Student: The target is a transglycosylase from Rhodobacterales, possibly a single domain of it, and the binder is a nanobody.

Target sequence: MTRQTQAIRRRTVLGALPLLALAACGDRGGFAFAARPTESPAENLATRTAGSPAPGRRPARRPSSRPSSRTASSATASDPPLYPNETPELRVLINRWADHYRVPRDLVHAQVKRESRHQPHVRAGPYWGLMQLLPQTARTMGFSGPNERLLDPDVNLQYGVKYLAGAWLVSGGDKTQAMKWYARGYYYEAKRLGLLKETGLI

Starting nanobody: QVQLQESGGGLVQPGGSLRLSCAASGSISSILWMGWYRQVPGKERELVATISDGGYTRFADSARGRFTISRGNAKNTVYLQMNNLKPEDTAVYYCWSLTLGPRGGDTWGQGTQVTVSS

Predicted starting complex, target first:
């Protein structure tokens, strides 16, 4: 087990080749998860605001929300209004993964808004889906399978929020810095803080 | 299962100083960051200063140079020394911690009022 993991790590370093910005990182081990190109995807995000598809809506049986014994179920709506492209089902997924990884919900929502404006099928250059993951980043977080699975919002959030959780840990509680670490990579900061294992980077 | 208790808030004149303390109890062995946020009514909580278990610090720009943060020897207490206080520093100050592990995450104290009257 460990030997294959080590061999995979070496191939992963070599295989992380679409790497114009990585050249700036030098010999840092090839864990530099590439920073997004500056704002060029904004047009793609705007074009994609036209719509989350609504196909595959078989869940007609969704309980209309839980009728609470307190009858205050309708009065518990302290959640913010849905974002323009956010469906109720997507809200549930985002909050579930945020809670699973213990990342503040508003931080996850801010990152999703920045990356795709809540549109699960966005592709922008080498970046995939709701949280605009590089496939190499997703694989480092434990993803396996074809890259197209990263357009499934549940899969994308599973690995994207895990990656954001590491950025949150190295940020020291600064949500703005966490978002910057997400975008540019945080391998060396995690190493400096002694957090490589805890962030899943090793 | 971390509990945080703040102390040291109060009323002070502009230019004055206060020292806030926060004691953590409960399951404290995995605390990675401790520190302080503040909240002015009607605004979101904002980070003031945090310190890691290894001594690394983070500061908001508004606090840099006027405030210092330190951790006690037992690593379960943090202090915020606030100097040259200004009316804009008036807020409720919350102790905050971030804990590693499968049940980790952030925890908040109940808050202590700091008032800088002009």
């Amino acid at each position: 087990m460990t030997r294959q993991t080590q061999a995979i790590r070496r191939r992963t370093v070599l295989g992380a080749l679409p790497l114009l910005a990585l050249a700036a990182c030098g010999d840092r081990g090839g864990f530099a998860f590439a920073a997004r190109p500056t704002e060029s995807p904004a047009e793609n995000l705007a074009t994609r605001t036209a719509g989350s598809p609504a196909p595959g809506r078989r869940p007609a049986r969704r309980p209309s929300s839980r009728p609470s014994s307190r009858t205050a179920s309708s009065a518990t709506a302290s959640d913010p209004p849905l974002y323009p492209n956010e469906t109720p089902e997507l809200r549930v997924l985002i909050n579930r993964w945020a809670d699973h990884y213990r990342v503040p919900r508003d931080l996850v929502h801010a990152q999703v808004k920045r990356e795709s404006r809540h549109q699960p099928h966005v592709r922008a250059g080498p970046y995939w889906g709701l949280m605009q993951l590089l496939p190499q980043t997703a694989r480092t977080m434990g993803f396996s399978g074809p890259n197209e699975r990263l357009l499934d919002p549940d899969v994308n959030l599973q690995y994207g929020v895990k990656y954001l959780a590491g950025a949150w840990l190295v940020s020291g509680g600064d949500k703005t810095q966490a978002m910057k670490w997400y975008a540019r990579g945080y391998y060396y900061e995690a190493k400096r803080l002694g957090l490589l294992k805890e962030t899943g980077l090793i | 299962q971390v509990q945080l208790q703040e102390s040291g808030g109060g009323l002070v004149q502009p230019g004055g100083s206060l020292r806030l303390s926060c004691a953590a109890s409960g399951s404290i062995s995995s605390i990675l960051w401790m520190g302080w946020y503040r909240q002015v009514p009607g605004k979101e909580r904002e980070l003031v200063a945090t310190i890691s278990d290894g001594g690394y610090t983070r500061f908001a720009d508004s606090a840099r140079g006027r405030f210092t943060i330190s951790r006690g020897n037992a690593k379960n207490t943090v202090y915020l020394q606030m100097n040259n206080l200004k009316p804009e520093d008036t807020a409720v100050y919350y102790c905050w911690s971030l804990t590693l592990g499968p049940r980790g995450g952030d925890t908040w104290g109940q808050g202590t009022q700091v008032t800088v009257s002009s």

Where is the site?

Tutor: Mainly on the target's helices and loops from Trp168 to Asp174 and Glu189 to Glu198, and around its Arg102. Nanobody numbering is sequential. Every structure and outcome here comes from a prediction, with no laboratory measurement behind it.

Student: The first trial pairs T50S and D106K. Thr50, in CDR2, hydrogen-bonds to the backbone of target Gly172; Asp106, in CDR3, has no steady contact. A better binder or a worse one?

Tutor: A far worse one, by prediction, with no reliable placement on the target. Serine loses a methyl group and lysine reverses a charge; either could be responsible.

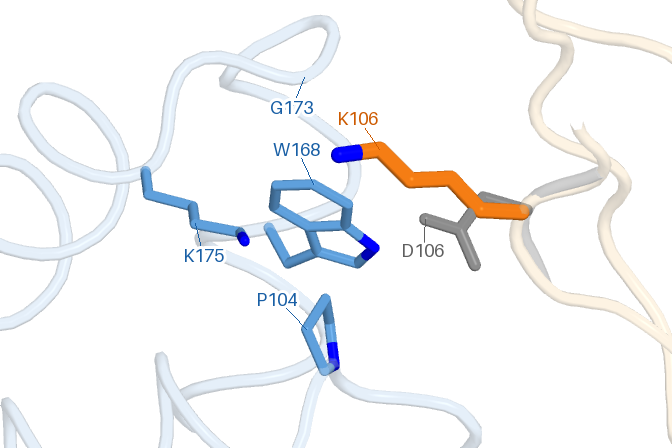
D106K laid onto the earlier pose near target Pro104, Trp168, Gly173 and Lys175, with the old side chain gray, the new one orange and target residues blue. Here and below, any dashes link polar atoms that lie close in one sampled model; the description keeps to bonds found in a majority of the models.

Student: Does G54V tend to improve or spoil binding? Gly54, in CDR2, makes no lasting contact.

Tutor: It badly spoils predicted binding in this sequence, and the pose becomes uncertain. The contacts don't explain why.

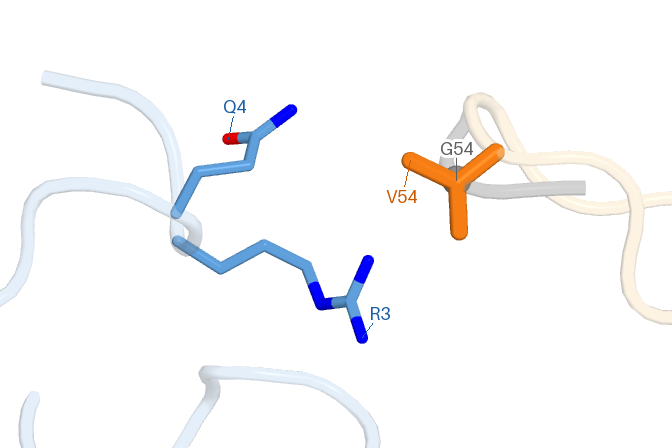
G54V with target Arg3 and Gln4.

Student: Leu32, in CDR1, rests against target Leu169 and Leu195. True or false: L32M changes binding very little.

Tutor: False; predicted binding deteriorates sharply, leaving no trustworthy pose. Methionine is also hydrophobic, so leucine's compact, branched shape may matter here.

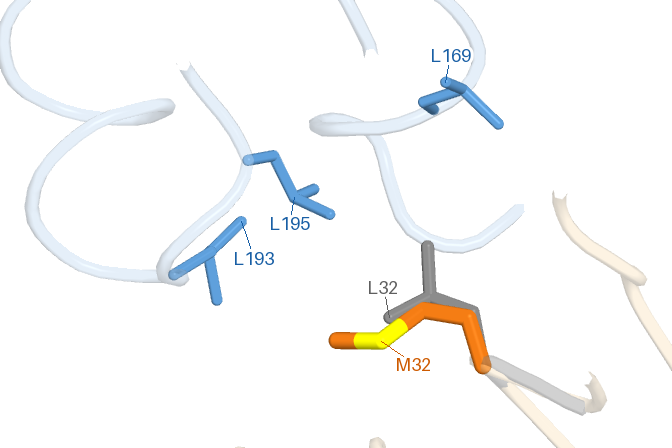
L32M laid onto the earlier pose near target Leu169, Leu193 and Leu195.

Student: Next come D53N and R103P. Asp53, in CDR2, has no steady partner, and Arg103, in CDR3, grazes target Arg102. Better or worse?

Tutor: A better binder in the model, so this becomes the parent sequence, the best so far, on which later changes build. The pose shifts, Pro103 packs against target Arg102, and Asn53 stays free. Removing a positive charge beside that arginine may help, as may stiffening the loop, but neither change is isolated.

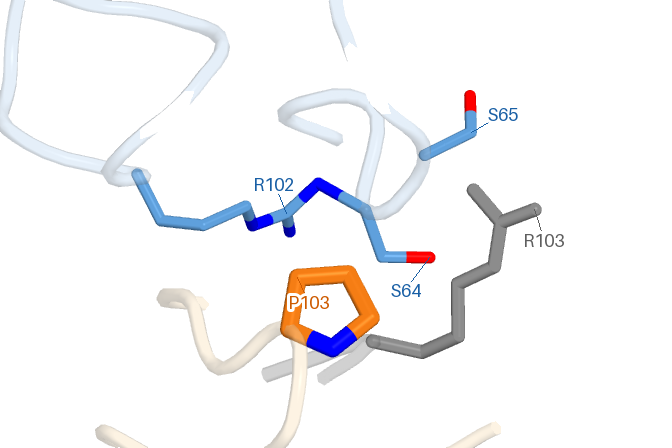
R103P near target Ser64, Ser65 and Arg102, with the old binder laid onto the new pose.

Student: Trp33, in CDR1, hydrogen-bonds to the backbone of target Leu169 and lies against Gly172 and Leu193. Does W33F improve or spoil binding?

Tutor: It is expected to spoil it severely, and no dependable pose emerges. Phenylalanine lacks both the indole NH and the broader ring, and probably cannot replace those contacts.

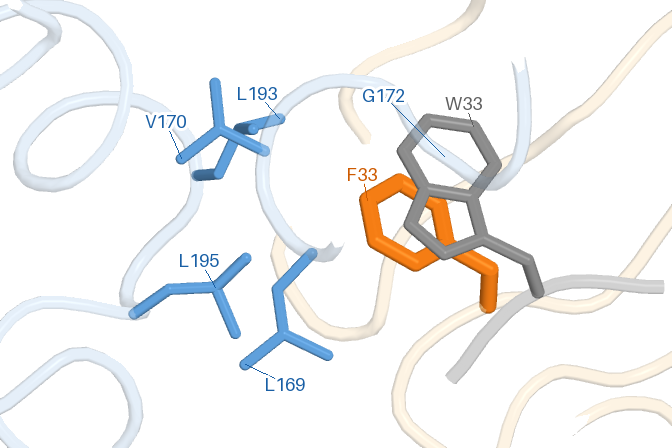
W33F with target Leu169, Val170, Gly172, Leu193 and Leu195.

Student: Tyr56, in CDR2, packs against target Arg192 and Leu193, while the backbone of Gly104, in CDR3, hydrogen-bonds to target Arg102. True or false: Y56T with G104E makes little difference.

Tutor: False; computed binding falls steeply and the placement is unreliable. Losing the ring could cost packing, and replacing glycine could strain the loop; this trial cannot separate them.

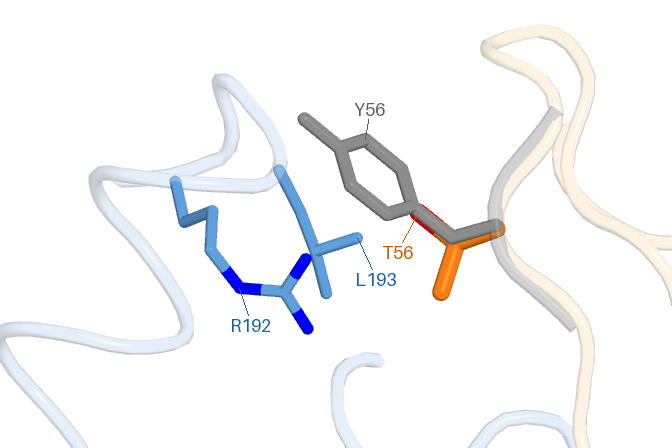
Y56T laid onto the earlier pose near target Arg192 and Leu193.

Student: Leu98, in CDR3, sits against target Trp168 and Leu169. Does L98Q make a better or a worse binder?

Tutor: Neither; predicted binding stays comparable, and the parent sequence is kept. In a shifted pose, Gln98 still packs against Leu169, though it and binder Trp96 both lose Trp168. Glutamine's methylene groups may partly stand in for leucine.

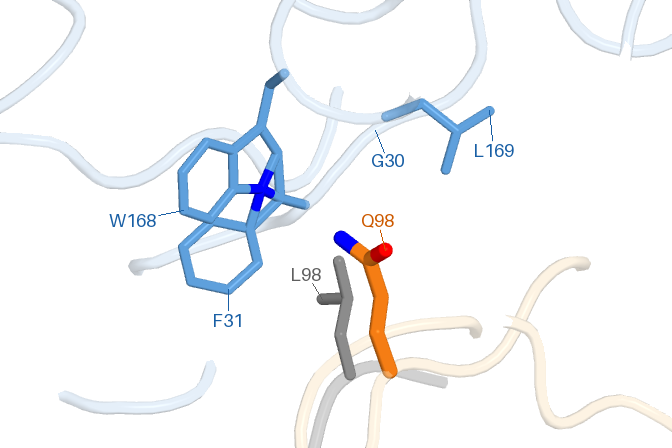
L98Q with target Gly30, Phe31, Trp168 and Leu169.

Student: Do T50N and T107L improve or spoil things? Thr50 has its bond to target Gly172, and Thr107, in CDR3, has no regular contact.

Tutor: They spoil modelled binding greatly, with no convincing pose. Both trials replacing Thr50 fare badly, suggesting a snug fit for threonine, but each includes a second change.

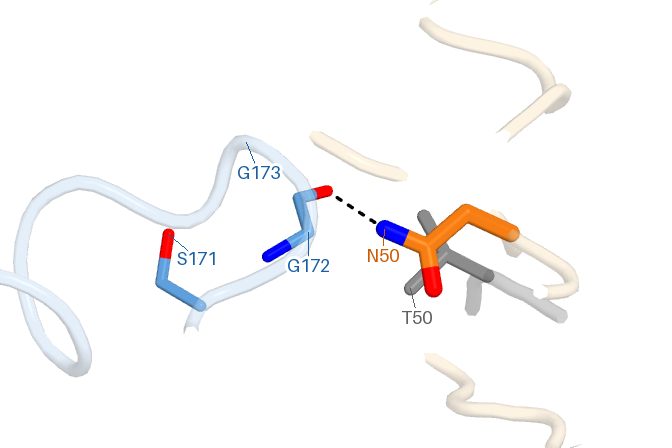
T50N with target Ser171, Gly172 and Gly173.

Student: Pro103 leans on target Arg102. True or false: P103I changes binding very little.

Tutor: True, as predicted, so proline stays. The pose shifts and Ile103 only brushes that arginine, which suggests that neither proline's rigidity nor its close packing is essential.

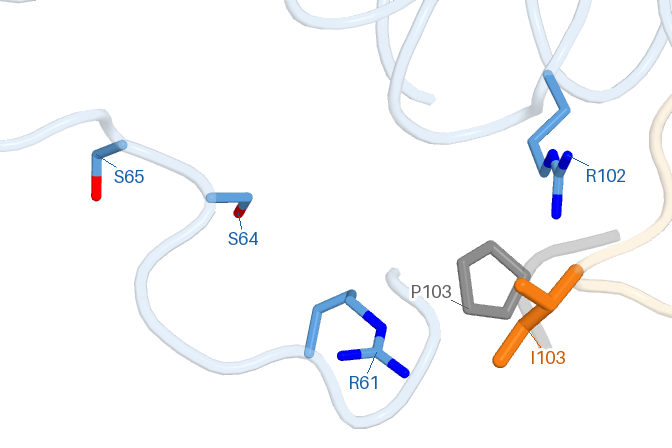
P103I with target Arg61, Ser64, Ser65 and Arg102.

Student: Back to Leu98, against target Trp168 and Leu169. Is L98N better or worse?

Tutor: Far worse in the prediction, which cannot settle on a pose. Asparagine is one methylene shorter than the tolerated glutamine, so it may bring its amide against the hydrophobic patch with too little carbon to pack.

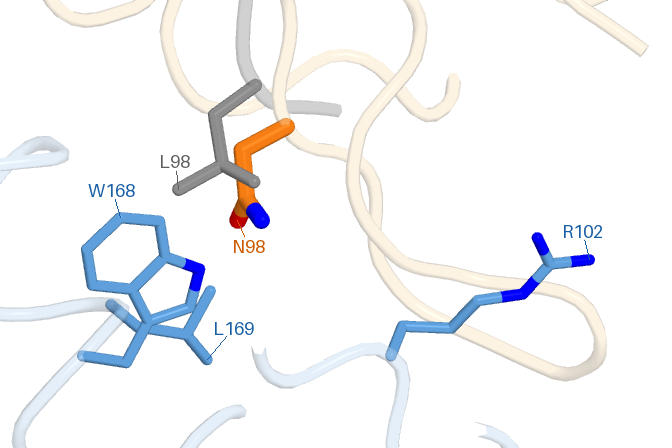
L98N with target Arg102, Trp168 and Leu169.

Student: Now L32Y, L100Y and G104Q. Leu32 touches target Leu195; Leu100, in CDR3, touches target Leu169, Leu195 and Glu198; Gly104 bonds to target Arg102. Is binding improved or spoiled?

Tutor: Heavily spoiled, according to the model, and no credible pose remains. All three side chains grow, so crowding is plausible, but the culprit is unknown.

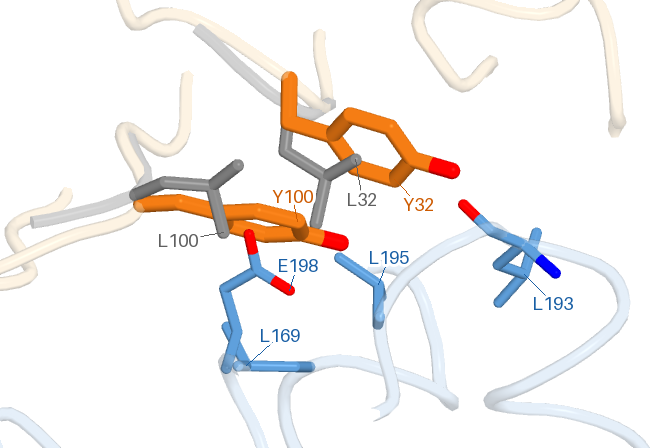
L32Y and L100Y laid onto the earlier pose near target Leu169, Leu193, Leu195 and Glu198.

Student: True or false: L100K alone, replacing the leucine that meets target Leu169, Leu195 and Glu198, has little effect.

Tutor: False; predicted binding improves, giving a new parent sequence. The pose shifts, and Lys100 packs against Glu198 while leaving both leucines. A positive charge probably suits that acidic neighbor, although no salt bridge appears.

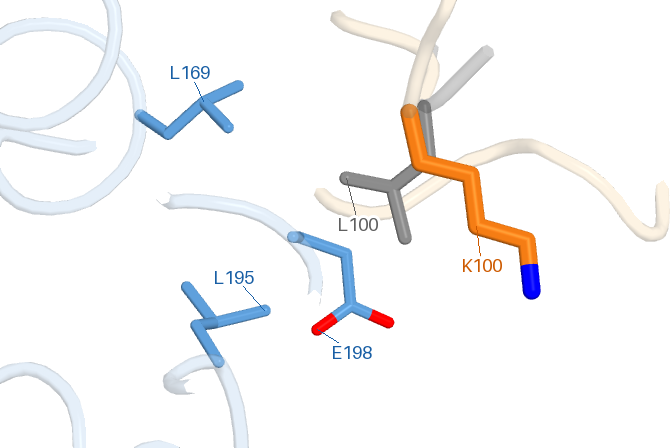
L100K with target Leu169, Leu195 and Glu198.

Student: What about G104E by itself, at the glycine whose backbone bonds to target Arg102? Better or worse?

Tutor: A much worse binder, computationally. The pose moves, and Glu104 forms salt bridges with target Lys180 and Arg184 in place of that bond. Every variant replacing Gly104 fares badly, so the loop may need glycine's flexibility or small size; new salt bridges don't guarantee a gain.

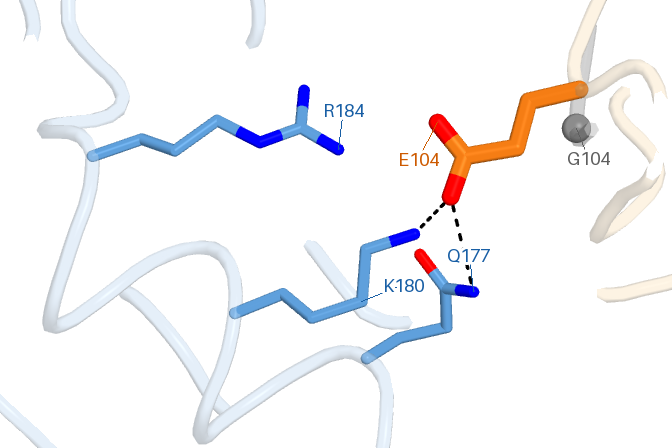
G104E near target Gln177, Lys180 and Arg184, with the old binder laid onto the new pose.

Student: Do N53K, L98Q and P103L together improve or spoil binding? Asn53 is free, Leu98 meets target Trp168 and Leu169, and Pro103 meets target Arg102.

Tutor: They tend to spoil predicted binding. The pose shifts, Lys53 finds no partner, Leu103 hardly reaches Arg102, and binder Gln98 and Trp96 both lose Trp168. Small losses tolerated separately may add up, or the lysine may be unfavorable.

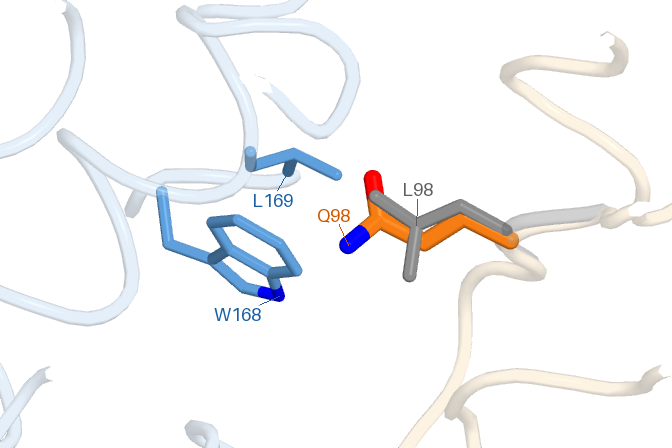
L98Q near target Trp168 and Leu169, with the old binder laid onto the new pose.

Student: Asp106 only skims target Trp168. True or false: D106Q changes little.

Tutor: False; computed binding improves, and the parent sequence takes this change. Gln106 packs against Trp168, probably because a longer, neutral side chain suits an aromatic surface better than a short, charged one.

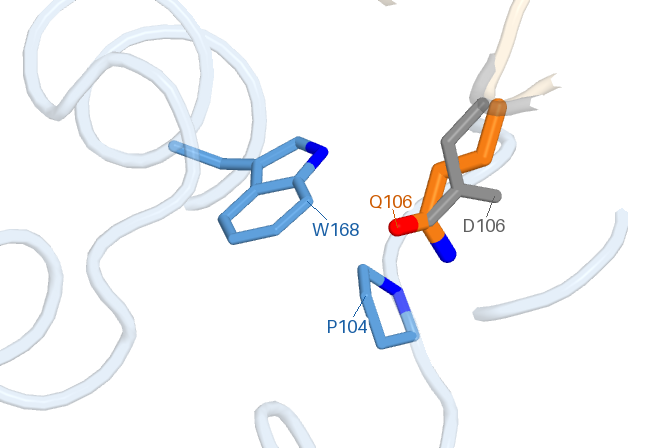
D106Q with target Pro104 and Trp168.

Student: Next are R58H and Q106Y. Arg58, in CDR2, hydrogen-bonds to the backbones of target Val170 and Ser171 and forms a salt bridge with Glu189, close to the like-charged Arg192. Gln106 rests on target Trp168. Better or worse?

Tutor: Predicted to be far worse. His58 instead bonds to and packs against target Asp174, Tyr106 moves to target Pro104, and framework Leu47 loses target Gly173. Histidine probably lacks the reach and charge for arginine's network, though the tyrosine may contribute.

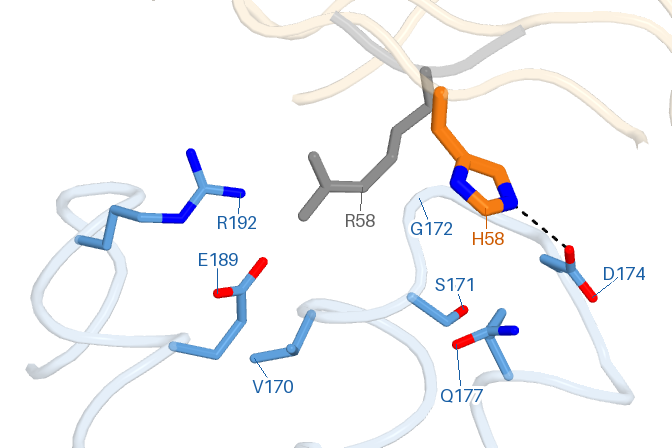
R58H with target Val170, Ser171, Gly172, Asp174, Gln177, Glu189 and Arg192.

Student: Do Y56T and R58N improve or spoil binding? Tyr56 packs against target Arg192 and Leu193 and bonds to the Arg192 backbone; Arg58 holds target Val170, Ser171 and Glu189.

Tutor: They spoil it in the model. Thr56 hydrogen-bonds to Arg192 and Asn58 to the Ser171 backbone, but the ring packing and salt bridge disappear. Short polar groups seem to be incomplete substitutes, though each one's share is unclear.

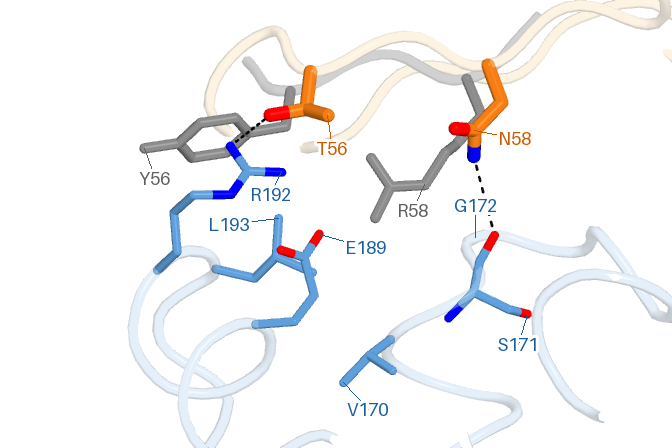
R58N and Y56T with target Val170, Ser171, Gly172, Glu189, Arg192 and Leu193.

Student: Consider G54V, G101T and G105A. Gly54 and CDR3's Gly101 have no steady contacts, and Gly105 grazes target Arg102. True or false: binding changes very little.

Tutor: False; predicted binding improves, and all three are kept. Val54 lightly touches target Arg192 and Leu193, Thr101 stays free, and Ala105 still grazes target Arg102. Lys100 gains a bond to the backbone of target Gly194 and packs against Leu195, while binder Pro102 meets target Arg102. Tyr56 loses its backbone bond, Gln106 leaves target Trp168, and Arg58 is no longer close to target Arg192.

Fewer glycines may steady the loops, but no single change earns the credit. G54V alone fares badly in the starting sequence, so its effect seems to depend on context.

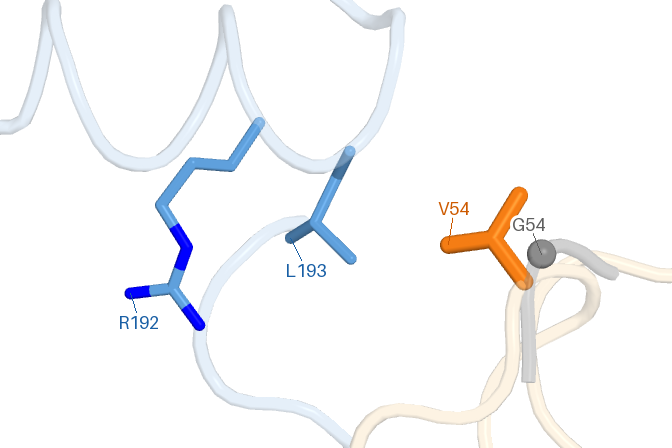
G54V with target Arg192 and Leu193.

Student: Which design is best overall?

Tutor: That last one, carrying D53N, G54V, L100K, G101T, R103P, G105A and D106Q. It is predicted to bind far better than the start, with a confidently modelled interface.

Final sequence: QVQLQESGGGLVQPGGSLRLSCAASGSISSILWMGWYRQVPGKERELVATISNVGYTRFADSARGRFTISRGNAKNTVYLQMNNLKPEDTAVYYCWSLTKTPPGAQTWGQGTQVTVSS

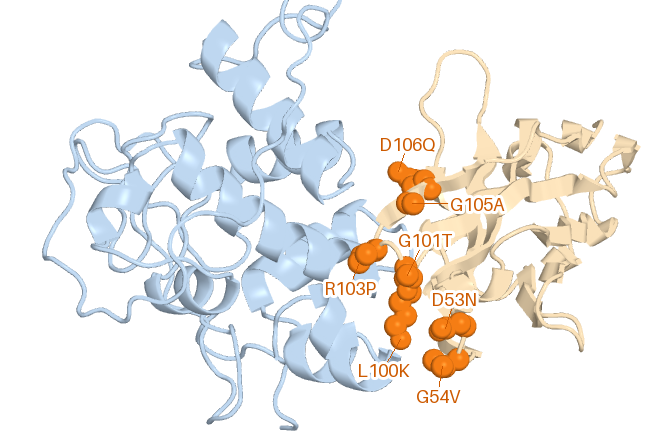
The final complex, with the target pale blue, the binder pale orange and side chains that differ from the start as orange spheres.

Student: What does this target want from a binder?

Tutor: The predictions favor hydrophobic packing around target Trp168, Leu169, Leu193 and Leu195, supplied by binder Leu32, Trp33, Tyr56 and Leu98. They also favor hydrogen bonds to the target's backbone from Leu169 to Gly173, made by binder Trp33, Arg58, Thr50 and Tyr37. Framework Leu47 and CDR3's Trp96 cover target Gly173, although they, like Tyr37, are never varied.

Long, positive side chains suit binder positions 58 and 100, facing target Glu189 and Glu198. In CDR3, the predictions prefer an uncharged residue at 103, glycine at 104 and glutamine over aspartate at 106. They argue against methionine at 32, phenylalanine at 33, asparagine at 98 and glutamate at 104 and, less certainly, against replacing Thr50, Tyr56 or Arg58.